Designing a minibinder against guanylate kinase

The target is guanylate kinase from an unclassified Candidatus Omnitrophota organism.

Target sequence: MSSGQKSQTSGHLIIFSAPSGCGKTTIVDRLLKRHPDWVRSISVTTRSPRIGEKGGGDYYFVLASAFQKMNEGGELLESARVFDHYYGTPRAFVMEHLRSGKNVILTIDVQGMKKIKSALGSEAPLMTIFVLPPSLKVLRERLEGRKTESAEDIERRISAAQDEIKAATLYDFTVMNQSIEQTVAEIESFIEKKENERGDEHHALRST

Starting binder sequence: MKRLEKYMTAAERELFRAEEEAIRISKATGKVYAPAYEEDEDGEILPETITIEPVEDPIRAEQWRLFFAEREKEIARRR

Folding the sequences together gives this model.
Amino acid sequence: MSSGQKSQTSGHLIIFSAPSGCGKTTIVDRLLKRHPDWVRSISVTTRSPRIGEKGGGDYYFVLASAFQKMNEGGELLESARVFDHYYGTPRAFVMEHLRSGKNVILTIDVQGMKKIKSALGSEAPLMTIFVLPPSLKVLRERLEGRKTESAEDIERRISAAQDEIKAATLYDFTVMNQSIEQTVAEIESFIEKKENERGDEHHALRST
Amino acid sequence: MKRLEKYMTAAERELFRAEEEAIRISKATGKVYAPAYEEDEDGEILPETITIEPVEDPIRAEQWRLFFAEREKEIARRR
């Protein structure tokens, strides 16, 4: 029916990282709603599902033996152990969607971003985005207003946020989330700019 | 979403501890238990909602038993 082949143009892998409590999930969900042709990378994990979790969410739940085979066979872009469980990013899913011209969103921590950047090399275009809190004072006020955590836990989250913010300089774009709509628009503008720059490099028309 | 242990919230850590306790209860009773929880609008775990509940669907319960067995084998292998 269509001549929709995209044999020369791949999508970008777009990595989002943020300290806990910075609204990253809401931003990513909004982006996916506004761009139905983008896909979310679904991680694999060896932990069992929790009540209410079903396959097809943010995880594929696999047995530890299957995960080990995937890891040994080079089928993961990155993997890490968290307590007694393993988490990983399936290479095939990411690469197949990128080759089809779709952008792939991956939410992962700073260490996972570094591993993927190293493992991916030049195999596909990569964008990295870090979501900052408005300020540590505002982040504290937001966490205190939730009334879901103790003062000790809030201080732990603030300290962890300080450490992660130091790593923001490793990212291609940093954005402060004060307004979801403005933040989404800023992210969209950055992605479009990067896509146009790559297109210009590959498909620039020679003038005169 | 995956995080290094030091960057986890207390609620995230509590869910991993609830999994350990659910395994203990499952072994003691012969009925499979698992953690349950709710999230706020930003996807953050609400710690007051963390519970350990029986897995009522027998097909899902058998899937949990496989995960428990594989986890125990993996832990033993590290030693």
């Amino acid at each position: 029916m269509s001549s929709g082949q995209k044999s020369q143009t791949s999508g970008h892998l777009i990595i989002f990282s943020a300290p806990s409590g910075c609204g990253k999930t809401t931003i990513v969900d909004r982006l996916l709603k506004r761009h139905p042709d983008w896909v979310r990378s679904i991680s694999v994990t060896t932990r069992s599902p929790r009540i209410g979790e079903k396959g097809g969410g943010d995880y594929y739940f696999v047995l530890a033996s299957a995960f080990q085979k995937m890891n040994e066979g080079g089928e993961l872009l990155e993997s890490a152990r968290v307590f007694d469980h393993y988490y990983g990013t399936p290479r095939a899913f990411v690469m197949e969607h990128l080759r089809s011209g779709k952008n792939v969103i991956l939410t992962i921590d700073v260490q996972g971003m570094k591993k993927i950047k190293s493992a991916l090399g030049s195999e596909a275009p990569l964008m990295t985005i870090f979501v900052l809190p408005p300020s540590l004072k505002v982040l504290r006020e937001r966490l205190e207003g939730r009334k879901t955590e103790s003062a000790e836990d809030i201080e732990r989250r603030i300290s962890a946020a300080q450490d992660e913010i130091k790593a923001a300089t490793l990212y291609d774009f940093t954005v402060m989330n004060q307004s979801i709509e403005q933040t989404v628009a800023e992210i969209e503008s950055f992605i479009e700019k990067k896509e146009n720059e790559r297109g210009d490099e590959h498909h620039a028309l020679r003038s005169t | 979403m995956k995080r290094l242990e030091k960057y986890m919230t207390a609620a995230e850590r509590e869910l991993f501890r609830a999994e350990e306790e659910a395994i203990r209860i499952s072994k003691a009773t012969g009925k499979v238990y698992a953690p349950a929880y709710e999230e706020d609008e930003d996807g953050e775990i609400l710690p007051e909602t963390i519970t350990i509940e029986p897995v009522e669907d027998p097909i899902r319960a058998e899937q949990w038993r496989l995960f428990f067995a594989e986890r125990e084998k993996e832990i033993a292998r590290r030693r």

Every structure here is a computed model, and every effect on binding is predicted from those models rather than measured.

Problem: The first mutant changes E to Q at position 19 and A to E at position 36. E19, in the binder's first helix, hydrogen-bonds to target H85, while A36, on a strand, rests against target I51. Does the pair favour binding or disfavour it?

Solution: It strongly disfavours predicted binding, so the start remains the working design. No reliable pose emerges, and neither substitution can be blamed alone.

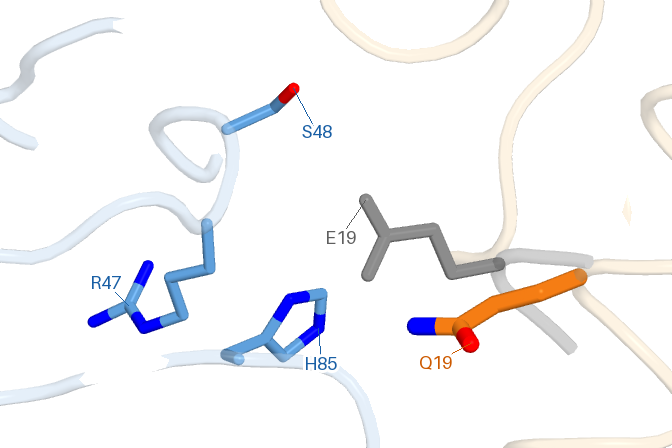
E to Q at position 19 near target R47, S48 and H85, with the old side chain gray, the new one orange and target residues blue. Throughout, dashed lines are the polar contacts of just the one model drawn; only those that persist from model to model count as bonds in the text.

Problem: I to L at position 23 alters a first-helix residue with no steady target contact. Is this mutant at least as good as the working design?

Solution: No, it is predicted to fall far short, with no trustworthy pose. The contacts do not explain why.

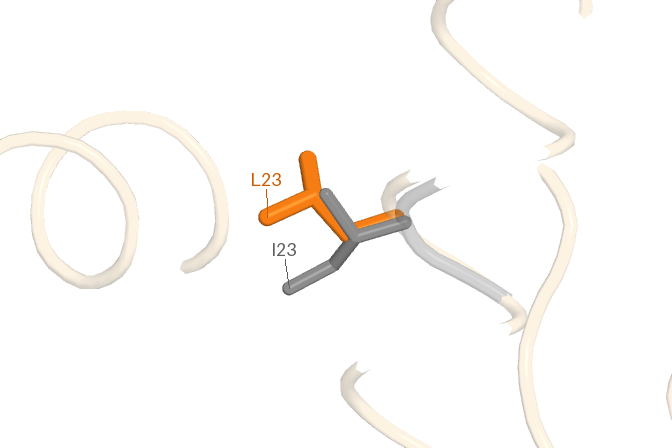
I to L at position 23, with no target residue close enough to draw.

Problem: This mutant combines Y to F at position 7 with F to V at position 67. Loop residue Y7 touches target A160, D163 and E164, and F67, in the second helix, nestles among target T46, R47, S48, F61, V62 and L63. Does the pair reduce binding?

Solution: Yes, predicted binding drops sharply, and the pose is uncertain. Valine may be too small for that patch, but the lost tyrosine hydroxyl could also matter.

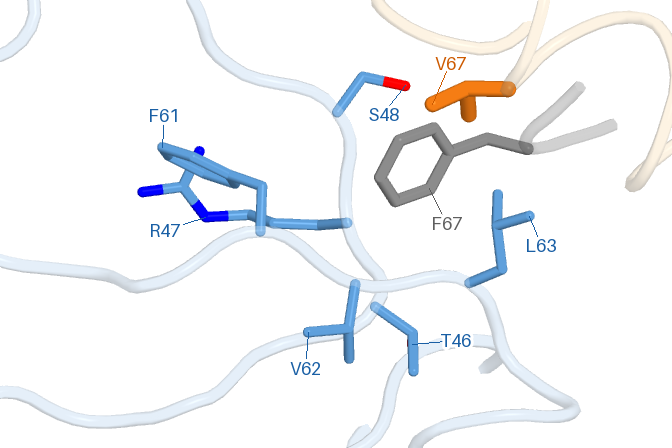
F to V at position 67 among target T46, R47, S48, F61, V62 and L63.

Problem: E to Q at position 19 returns, now with I to F at position 75. E19 bonds to target H85, and I75, in the second helix, leans on target D84. Is this an upgrade?

Solution: No, it is a large predicted downgrade, without a dependable pose. Q19 appears in both this mutant and the first, which casts suspicion on it without isolating it.

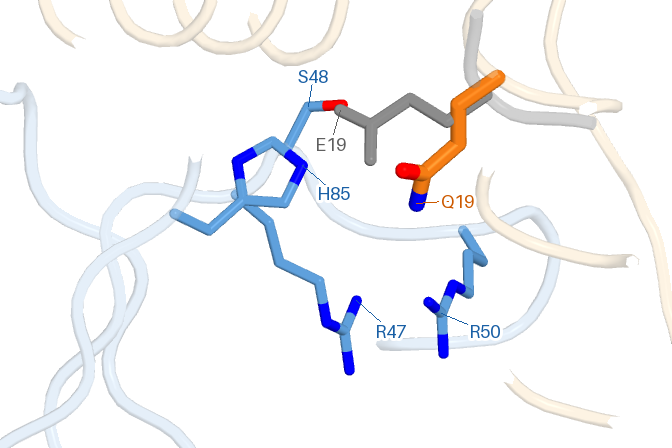
E to Q at position 19, overlaid near target R47, S48, R50 and H85.

Problem: E to M at position 19 replaces the partner of target H85 and nothing else. Does the binder bind better?

Solution: No, it is predicted to bind far worse and cannot be placed with confidence. A nonpolar side chain probably suits this polar, arginine-rich part of the target poorly.

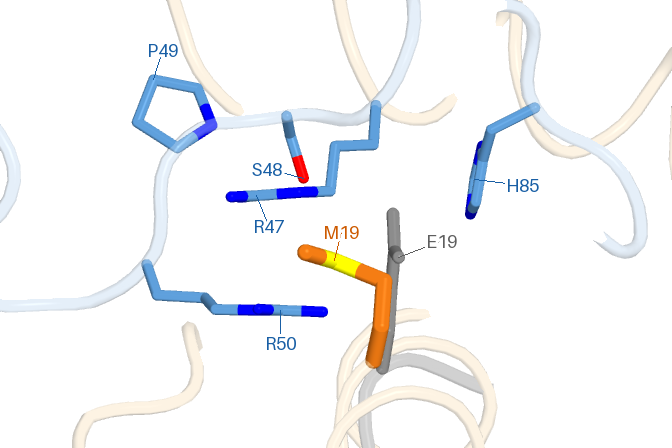
E to M at position 19, overlaid near target R47, S48, R50 and H85.

Problem: Next come E to Y at position 5, a loop residue touching target F83, and E to D at position 19, which shortens the acid bonded to target H85. Do they favour binding or disfavour it?

Solution: They favour predicted binding, and both enter the working design. Y5 hydrogen-bonds to target K24 and lies against target D109, while D19 forms a salt bridge with target R50. Either substitution, or both, could supply the gain.

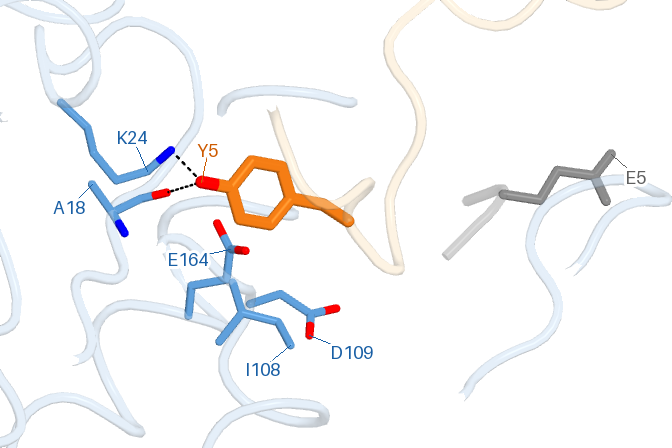
E to Y at position 5, overlaid near target K24, I108 and D109.

Problem: W to F at position 64 shrinks a second-helix ring that covers target P49 and R50 and hydrogen-bonds to the P49 backbone. Does it clear the bar set by the working design?

Solution: Yes, it surpasses it in the prediction and is kept. F64 loses the hydrogen bond but still sits against both residues, suggesting that packing matters more here than the bond does.

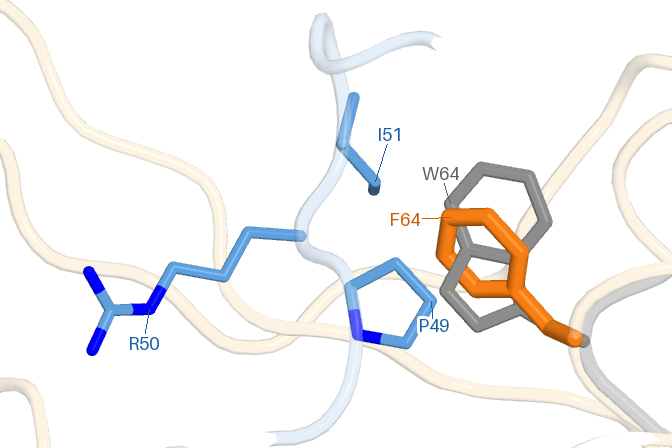
W to F at position 64, overlaid beside target P49, R50 and I51.

Problem: Strand residue P35 touches target R50 and makes a backbone-to-backbone hydrogen bond with target I51. Does P to A at position 35 reduce binding?

Solution: No, predicted binding holds, though the working design retains proline. A35 gives up the R50 contact but keeps the backbone bond, which may be the more important interaction.

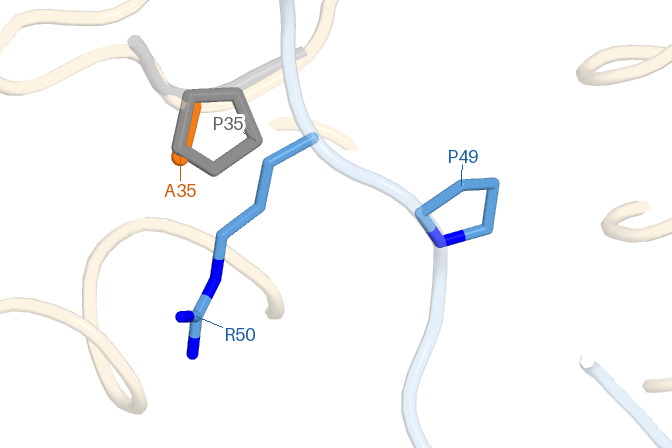
P to A at position 35 beside target P49 and R50.

Problem: R78, near the end of the second helix, has no stable target contact in the working design. Is R to Q at position 78 an upgrade?

Solution: No, it is more of a predicted sidegrade, and R78 stays. Glutamine finds no lasting partner either, so this charge seems to contribute little.

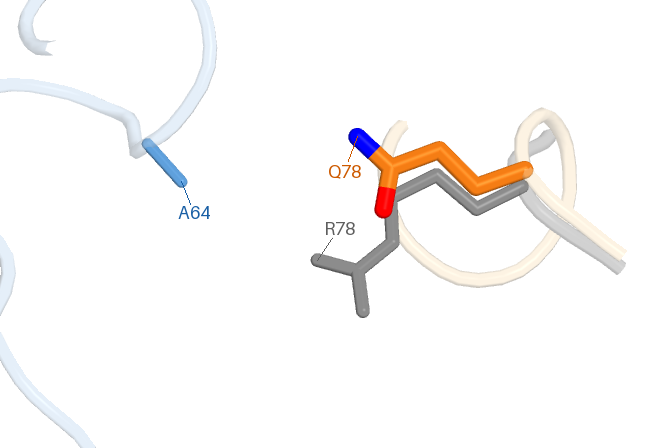
R to Q at position 78 near target A64.

Problem: D to E at position 19 restores the original residue in place of the aspartate paired with target R50. Does binding improve?

Solution: No, predicted binding is far worse. E19 hydrogen-bonds to target S48 instead, the pose shifts, and binder F16 loses target V82 and Y87. Since the charge is unchanged, the shorter reach of aspartate seems important in this design.

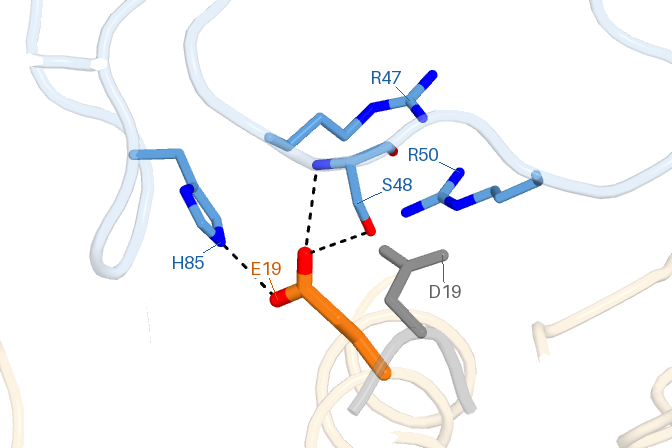
D to E at position 19 among target R47, S48, R50 and H85.

Problem: L15, in the first helix, lies against target R50. Does L to D at position 15 favour binding or disfavour it?

Solution: It heavily disfavours predicted binding. D15 does form a salt bridge with R50, but the binder moves, and its M8 and F16 lose target V82. The new charge pair apparently cannot make up for the lost nonpolar packing.

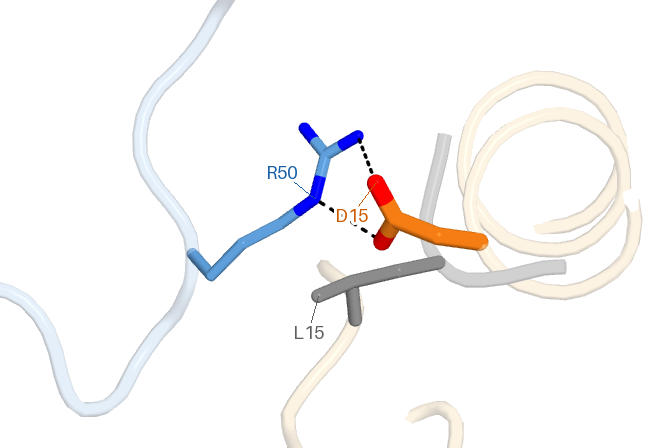
L to D at position 15 beside target R50.

Problem: K to Q at position 2 neutralises a loop lysine that pairs with target E78 and touches target Y87. Does the mutant measure up to the working design?

Solution: Yes, it roughly matches it in the prediction, but is not adopted. Q2 has no steady contact, so the lysine's salt bridge looks dispensable, perhaps because this end of the chain can rearrange.

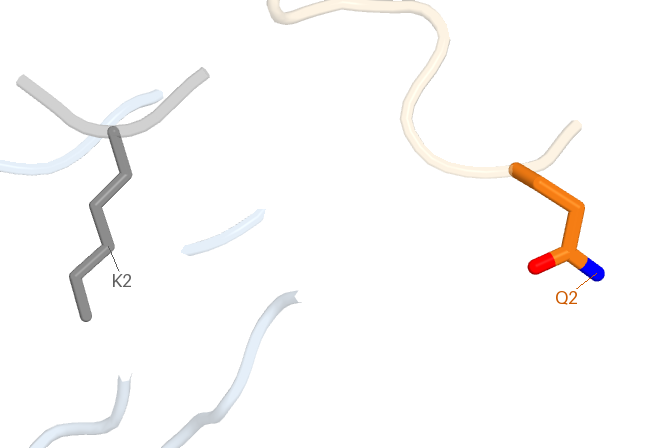
K to Q at position 2, with no target residue near enough to show.

Problem: R60, in the second helix, hydrogen-bonds to the backbone of target E53. Does R to Q at position 60 reduce binding?

Solution: No, it increases predicted binding, and Q60 joins the working design. The bond survives, and binder A34 gains contact with target R50. Glutamine may help by offering the same bond without a positive charge near target R50 and K54.

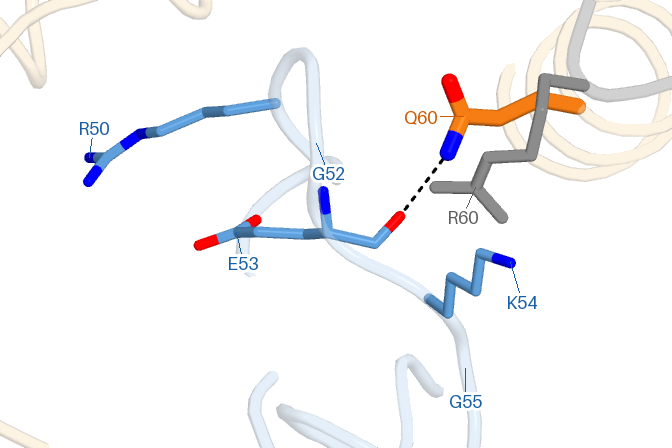
R to Q at position 60 near target R50, E53 and K54.

Problem: D to R at position 19 reverses the charge that pairs with target R50. Is it an upgrade?

Solution: No, it is a steep predicted downgrade. R19 only grazes target S48 and H85, the pose changes, and binder L15 and F16 lose packing contacts. A long, positive side chain is probably repelled by target R47 and R50.

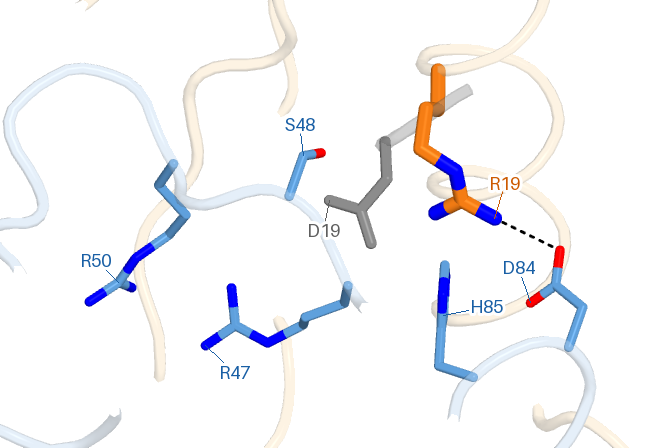
D to R at position 19 among target R47, S48, R50 and H85.

Problem: This mutant changes E to K at both positions 39 and 44, in a binder loop. E39 has no steady partner, whereas E44 forms a salt bridge with target R157, bonds to the backbone of target G21 and touches target R146. Does it bind better?

Solution: No, predicted binding is much worse, and the pose shifts. K39 stays unengaged, while K44 bonds to target S20 but sits near the positive R157. Repulsion there is plausible, though the two substitutions are not separated.

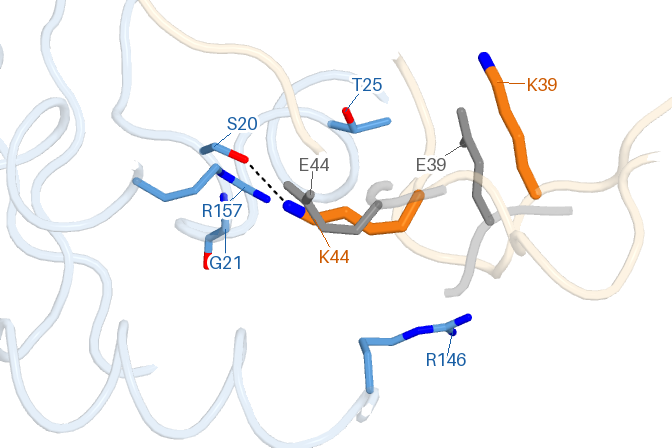
E to K at positions 44 and 39, with target S20, G21, R146 and R157.

Problem: E74, in the second helix, touches target L63 and hydrogen-bonds to the backbone of target A64 and S65, as well as the S65 side chain. Does E to R at position 74 favour binding or disfavour it?

Solution: It disfavours predicted binding. R74 merely brushes target A64, D84 and H85. Glutamate probably accepts hydrogen bonds from exposed backbone amides at the start of a target helix, which arginine's side chain cannot do.

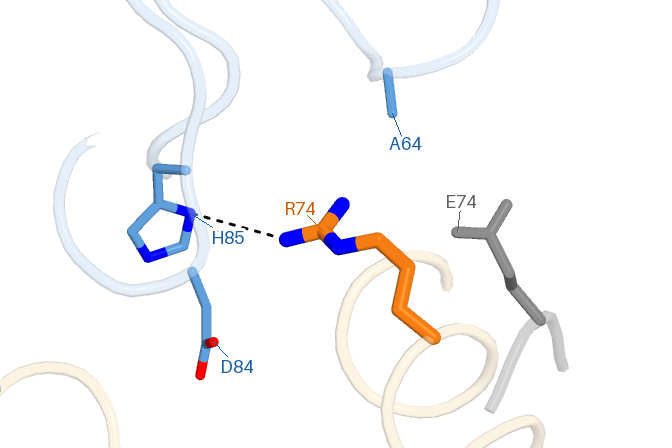
E to R at position 74, overlaid near target A64, D84 and H85.

Problem: E to S at position 44 puts a small, neutral residue where glutamate engages target G21, R146 and R157. Does this mutant at least equal the working design?

Solution: No, it falls far short in the prediction. S44 hydrogen-bonds to R146 but loses G21 and R157, and new salt bridges elsewhere do not compensate. Losing glutamate's charge and reach thus appears costly even without added repulsion.

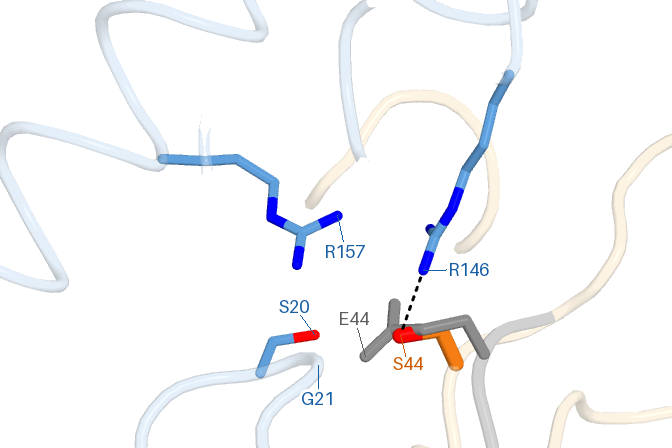
E to S at position 44 near target S20, G21, R146 and R157.

The best design overall carries E to Y at position 5, E to D at position 19, R to Q at position 60 and W to F at position 64. It is predicted to bind far better than the start, with a confidently modelled interface.

Final sequence: MKRLYKYMTAAERELFRADEEAIRISKATGKVYAPAYEEDEDGEILPETITIEPVEDPIQAEQFRLFFAEREKEIARRR

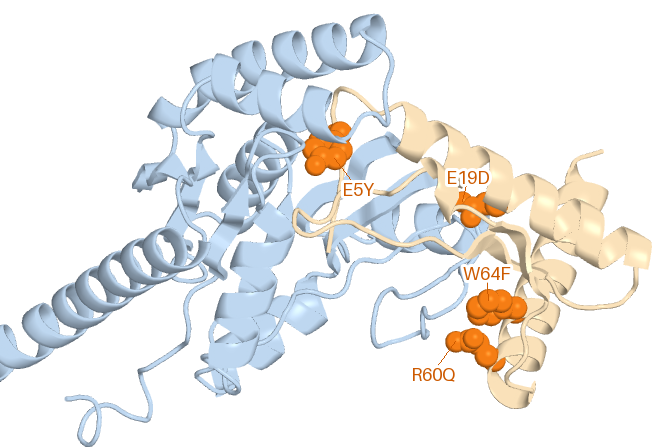
The final complex, with the target pale blue, the binder pale orange and the substituted side chains as orange spheres.

The predictions favour a binder that surrounds target R50 with a short acid at position 19 and nonpolar packing from L15 and F64. Beside these, binder F16 lies against target V82, F83, H85 and Y87, and binder F67 covers the patch around target F61 and L63. Large aromatics seem suited to both positions, although neither is tested alone.

They also favour well-placed polar anchors: glutamate at 44 for target G21 and R157, glutamate at 74 for target A64 and S65, neutral glutamine at 60 for the backbone of target E53, and a backbone bond from position 35 to target I51. Positions 2, 35 and 78 tolerate the substitutions tried. The contribution of Y5, which rests on target S20 in the final model, remains unresolved.

The changes to avoid, according to the predictions, are a positive charge at 19 or 74, loss of the acid at 44, a longer side chain in place of D19, and aspartate at 15 despite its salt bridge. Isoleucine is also worth keeping at 23, where even a conservative substitution away from the target carries a large predicted cost.